Engineer: The target is UPF0235 protein HND53_08985 from Pseudomonadota, with this sequence: MSFYDWQDKNLLLKLHVQPRAKENSIVGIYNDNLKLKIKSPPVENKANKEIASYLAKEFSVTKSNVELISGQLNRDKKFLVKGVNVLPEWFKDLTE

The starting nanobody, numbered sequentially like the target, is: EVQLVESGGGLVQAGGSLRLSCVASGITFGLRNVAWYRQPPGNERDWVATIFYSLTFYADSVKGRFTVSRDNAKNTLYLQMNSLEPEDTATYYCWDNSYDIWGQGTLVTVSS

In silico complex, binder last:
Amino acid sequence: MSFYDWQDKNLLLKLHVQPRAKENSIVGIYNDNLKLKIKSPPVENKANKEIASYLAKEFSVTKSNVELISGQLNRDKKFLVKGVNVLPEWFKDLTE
Amino acid sequence: EVQLVESGGGLVQAGGSLRLSCVASGITFGLRNVAWYRQPPGNERDWVATIFYSLTFYADSVKGRFTVSRDNAKNTLYLQMNSLEPEDTATYYCWDNSYDIWGQGTLVTVSS
Repeated sequence: MSFYDWQDKNLLLKLHVQPRAKENSIVGIYNDNLKLKIKSPPVENKANKEIASYLAKEFSVTKSNVELISGQLNRDKKFLVKGVNVLPEWFKDLTE
Repeated sequence: EVQLVESGGGLVQAGGSLRLSCVASGITFGLRNVAWYRQPPGNERDWVATIFYSLTFYADSVKGRFTVSRDNAKNTLYLQMNSLEPEDTATYYCWDNSYDIWGQGTLVTVSS
């Protein structure tokens, strides 16, 4: 139902990814997923690496703390963000 | 040089169990993000389970029936599949996130 789940400081995010965007951005909620536009082409690992880098920056964690959990070949993906101490404003806006 | 080799597939009756293995060479699984996917006949490859450090994650369709684990001493990823259903029939693939490599797959057929 929700686009996110917490386990301690680990945040599981359910994403709906739109590739080939002009810039990376959070669009809002789409079918209970967080809709994310990504600059990368829709090809395999490029989008996933770009998503990981973007989320790491947004949550102020290192890239090694952002991992694709599911959806290697799908636009609907789950990413784990480990060790979250700081929440971006868009996350607070969407969840509070 | 980096290879993943799945094994343990076969024909099993509905309600039965199988344990799949994925042995890595050229890399060490360690605490890395590794996963099982499956491809039913005529369908797309779907996510099954992921292990990352001590955390495990499962597709809703397999929760409570499948268990992912790894044995770092043997550099092996496992998938214990219990209470198998005909809908679990698929080729099962091991995937390593960091290298983005897949094994060749192991076929599981569940008969009614």

Analyst: All structures and binding effects here are computed, not measured.

Engineer: In the model, does the first mutation, N33H, tighten or loosen the complex?

Analyst: It loosens it greatly. N33, in CDR1, hydrogen-bonds to the target's E67 and L68 backbone. With histidine there is no reliable pose, perhaps because the ring cannot fit where the amide does.

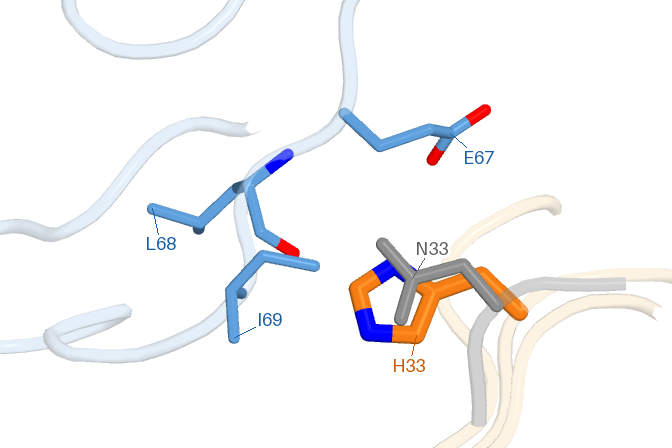
N33H beside target E67, L68 and I69, with the old side chain gray, the new orange and target residues blue. Here and below, any dashes link polar atoms that lie close in one sampled model; the text counts only contacts that most of the models share.

Engineer: Is predicted binding enhanced by L55V?

Analyst: No, diminished. L55, in CDR2, grazes target Q7, N10 and L80, while the shorter valine keeps no steady contact.

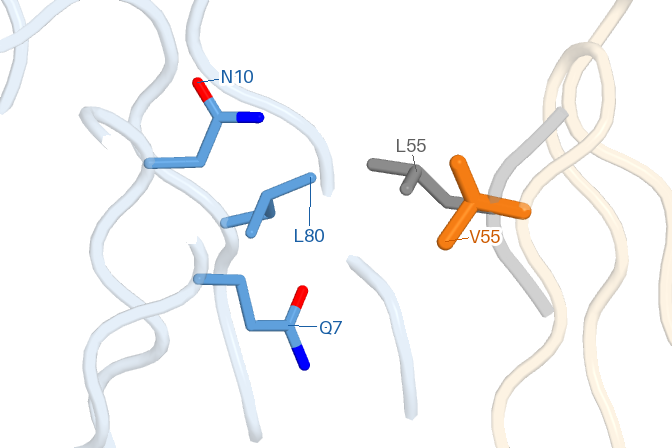
L55V with target Q7, N10 and L80.

Engineer: Should N33D/F52N make the binder stick better?

Analyst: No, predicted binding is much worse, with no dependable pose. N33D would put an acid beside target E67, and F52N removes a CDR2 ring that rests against target E67, L80 and K82. Either could be responsible.

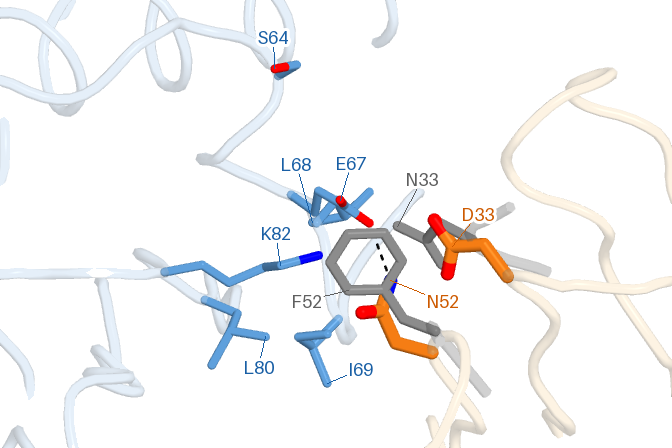
N33D/F52N with target E67, L68, L80 and K82.

Engineer: Does L55S tighten or loosen the modelled complex?

Analyst: It loosens it. Like valine, serine loses leucine's light contacts with target Q7, N10 and L80, suggesting that even this marginal reach is useful.

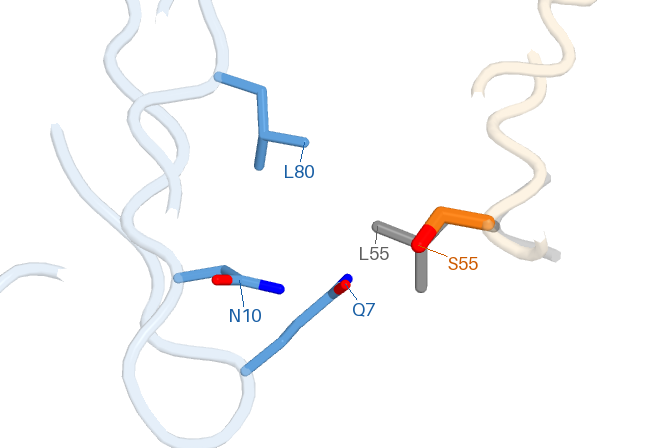
L55S with target Q7, N10 and L80.

Engineer: Does T50D enhance computed binding?

Analyst: No, it falls sharply, and no pose is trustworthy. T50, in CDR2, packs against target I69 and hydrogen-bonds to its backbone. Aspartate probably fails because it brings a charge to a hydrophobic neighbor and lacks threonine's hydroxyl.

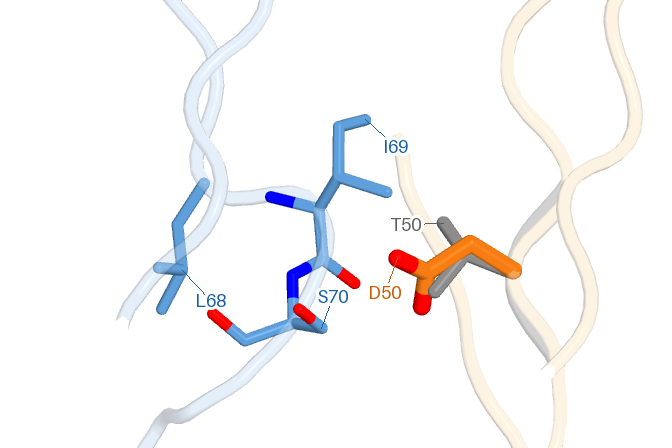
T50D laid onto the earlier pose, with target L68, I69 and S70.

Engineer: Is F52L expected to help the binder stick?

Analyst: Yes, predicted binding improves. Leucine still packs against target E67 but gives up phenylalanine's contacts with L80 and K82. The binder's Y53 now packs against and hydrogen-bonds to target K82, so the smaller residue may let the loop settle differently. F52L becomes the current lead.

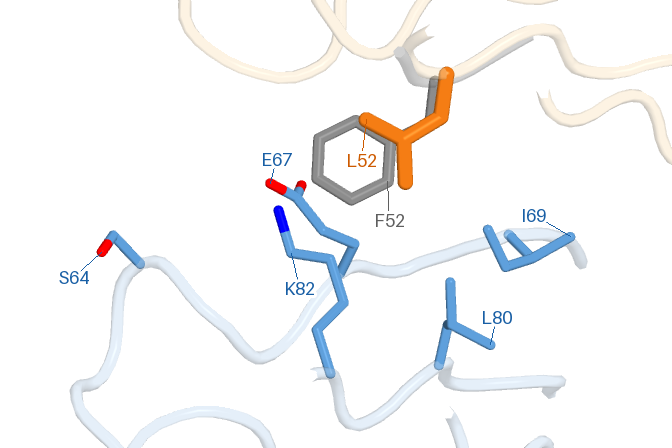
F52L with target E67, L80 and K82.

Engineer: On that lead, does N33R/L55K tighten or loosen the predicted complex?

Analyst: It loosens it greatly, leaving no reliable pose. Long, positive side chains replace both the amide that bonds to target E67 and L68 and the leucine near target L80. This trial cannot separate their effects.

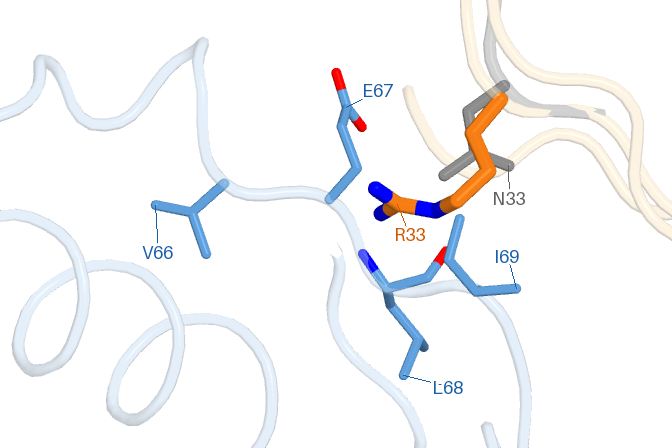
N33R from the double mutant, laid onto the earlier pose, with target E67, L68 and I69.

Engineer: Is modelled binding enhanced by N33F?

Analyst: No, heavily diminished, again without a credible pose. Phenylalanine is bulky, and its ring cannot replace the hydrogen bonds to target E67 and L68.

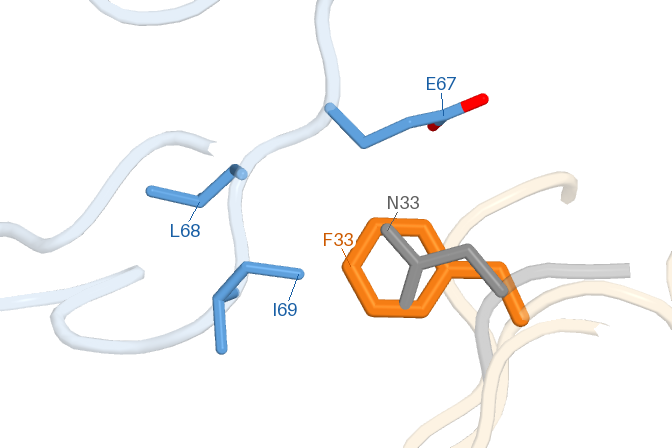
N33F with target E67, L68 and I69.

Engineer: Should T50I make it stick better?

Analyst: No, predicted binding is much worse and the pose uncertain. Isoleucine keeps threonine's branching but is larger and has no hydroxyl to bond with the target's I69 backbone. Hydrophobicity alone appears insufficient.

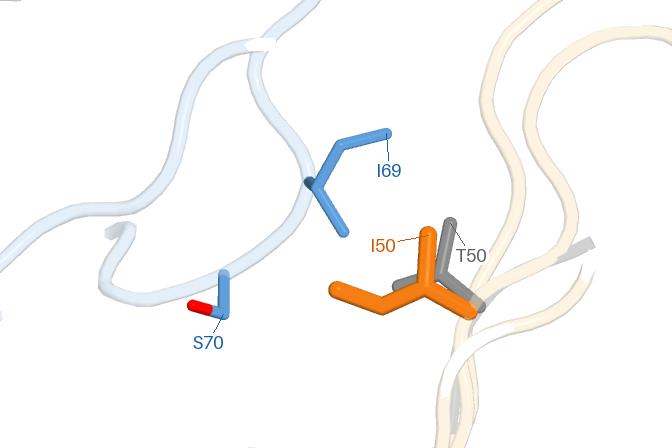
T50I laid onto the earlier pose, with target I69 and S70.

Engineer: Does F57L tighten or loosen the computed complex?

Analyst: It loosens it severely, and no pose is convincing. F57, in CDR2, covers the hydrophobic target residues L12, I69 and L80. Leucine probably cannot span that patch as the flat ring does.

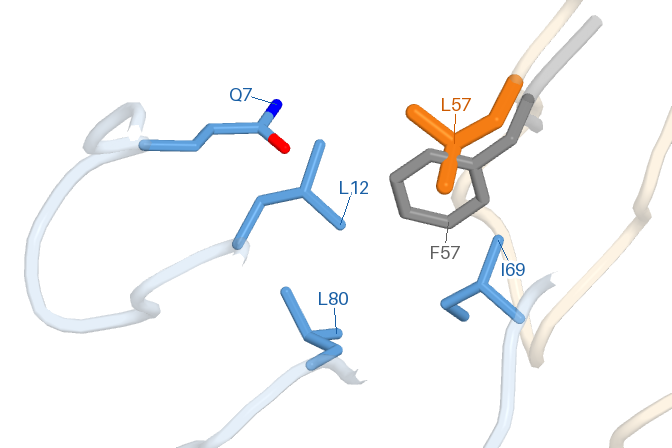
F57L with target Q7, L12, I69 and L80.

Engineer: Does N33R alone enhance predicted binding?

Analyst: No, it is greatly diminished, with no reliable pose even without L55K. Arginine might seem a natural partner for target E67, but it is probably too long to reproduce asparagine's bond to the L68 backbone.

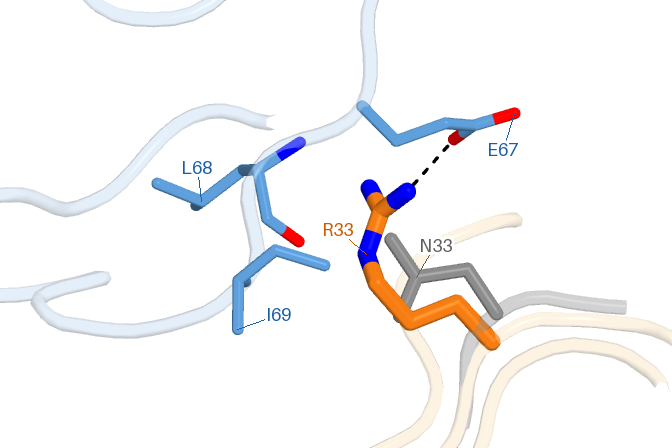
N33R with target E67, L68 and I69.

Engineer: Would Y53N/D100N make the binder stick better?

Analyst: Yes, predicted binding improves. N53 loses tyrosine's contacts with target K82. In CDR3, N100 keeps aspartate's hydrogen bond to target Q72 but drops its contacts with target N45 in this model. These losses do not explain the gain, and neither mutation can be credited alone. Both join F52L in the current lead.

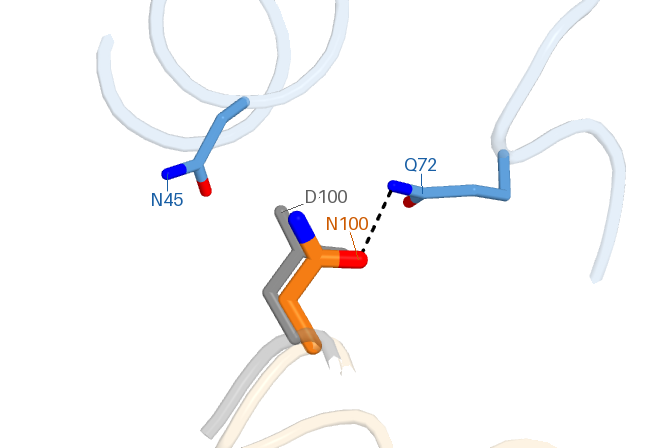
D100N from the double mutant, with target N45 and Q72.

Engineer: In the model, does L55V/N97D tighten or loosen the complex?

Analyst: It loosens it greatly. V55 only brushes target Q7. N97, in CDR3, lightly touches target E67 and L68 in the current lead, and aspartate puts a like charge near E67. The binder's N33 loses its bond to E67, though its W102 gains packing against target Q72. Repulsion is plausible, but L55V was already unfavorable alone.

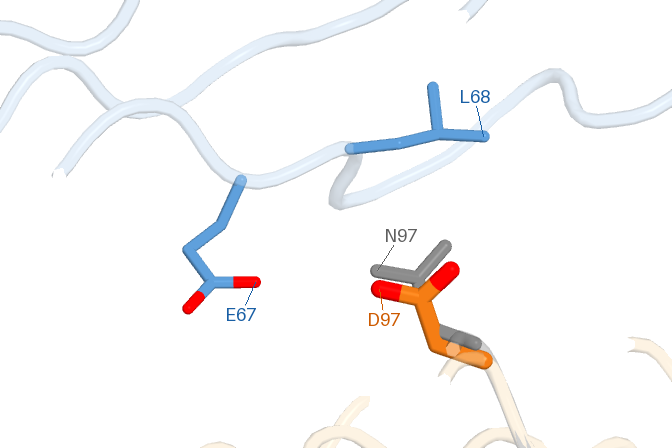
N97D from the double mutant, with target E67 and L68.

Engineer: Is computed binding enhanced by L55R?

Analyst: No, sharply diminished. Arginine trades leucine's glancing contacts for a hydrogen bond to target Q7 and a salt bridge with target D8, but the binder's F57 loses its packing against target L80. The new polar contacts may come at the expense of the hydrophobic patch.

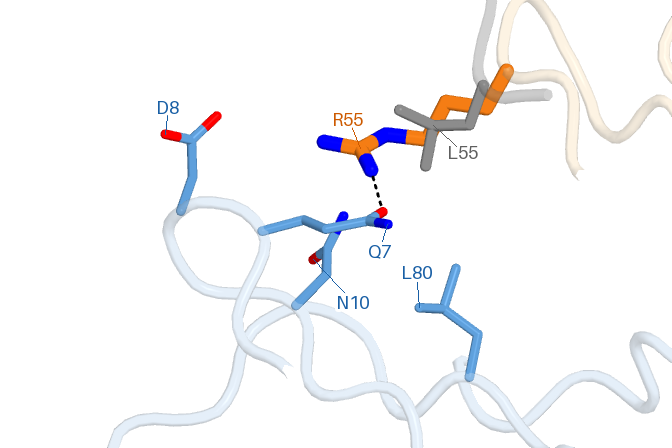
L55R with target Q7, D8, N10 and L80.

Engineer: Should T50I help the current lead stick?

Analyst: No, predicted binding is again much worse, with no dependable pose. Threonine's fit against target I69 and its backbone seems just as necessary in this background.

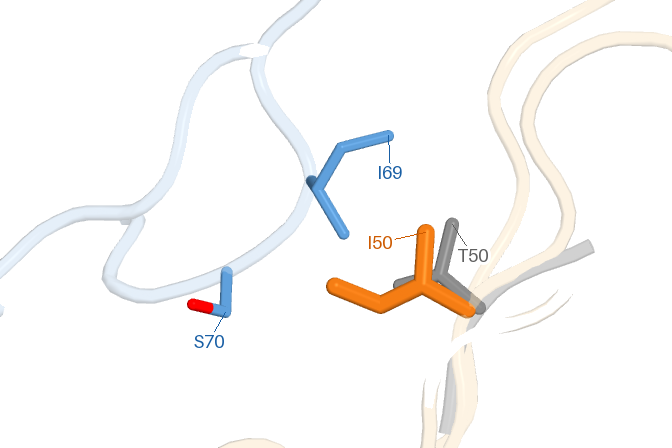
T50I laid onto the earlier pose, with target I69 and S70.

Engineer: Does F57W/N97V tighten or loosen the modelled complex?

Analyst: It loosens it. Tryptophan still covers target L12, I69 and L80 but loses Q7, and V97 grazes target L68 without reaching E67. Two framework residues also lose packing: W47 against target I69, and W102 against target L73. The larger ring may shift the binder, though its effect is not isolated.

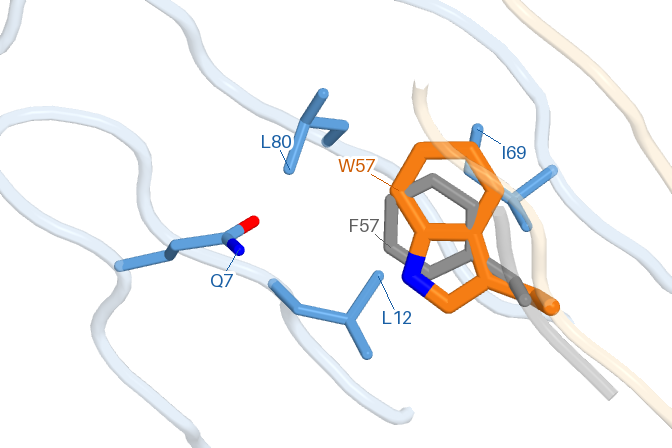
F57W from the double mutant, with target Q7, L12, I69 and L80.

Engineer: Is predicted binding enhanced by V34M?

Analyst: Yes, enhanced. Neither residue at this CDR1 position makes steady target contact. The binder's W102 gains packing against target Q72, while its N33 loses the bond to target E67. The effect is presumably indirect, perhaps through the nanobody's internal packing. V34M is carried forward.

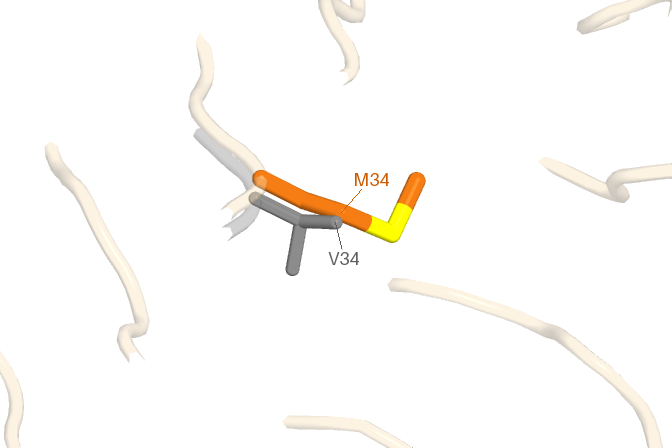
V34M, with no target residue close enough to be drawn.

Engineer: Which design is best overall?

Analyst: V34M/F52L/Y53N/D100N, which has a confidently modelled interface and is predicted to bind far better than the start: EVQLVESGGGLVQAGGSLRLSCVASGITFGLRNMAWYRQPPGNERDWVATILNSLTFYADSVKGRFTVSRDNAKNTLYLQMNSLEPEDTATYYCWDNSYNIWGQGTLVTVSS

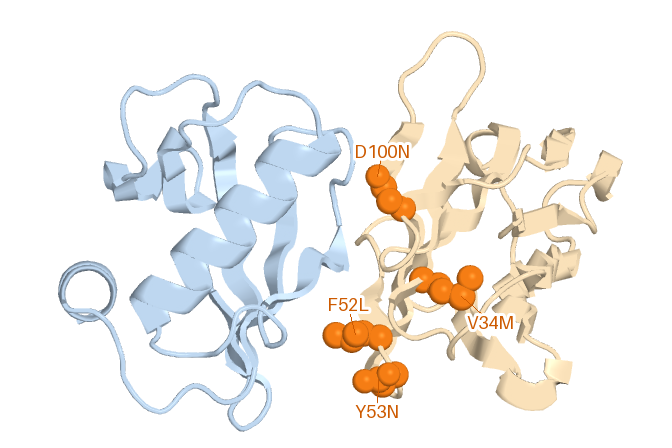
The final complex, with the target pale blue, the binder pale orange and the mutated side chains as orange spheres.

Engineer: What does this target want from a binder?

Analyst: The predictions favor hydrogen bonds to the target's backbone from L68 to Q72, flanked by hydrophobic packing. On the binder, that means a small neutral amide at 33 for target L68, threonine at 50 for target I69, and phenylalanine at 57 over target L12, I69 and L80. Leucine is preferred at 52 and 55.

In the final model, the binder's R32 forms a salt bridge with target E67, and its N100 bonds to target Q72 and, once again, N45. The binder's Y37, R45, W47, W95 and W102 engage the target between I69 and L73, although none of these was varied.

The predictions disfavor bulky residues at binder position 33, aspartate or isoleucine at 50, leucine at 57, and shorter residues or arginine at 55. Acids facing target E67 also look risky, though they appear only in double mutants. Above all, the models favor preserving the backbone bonds and hydrophobic cover over adding a salt bridge that disturbs them.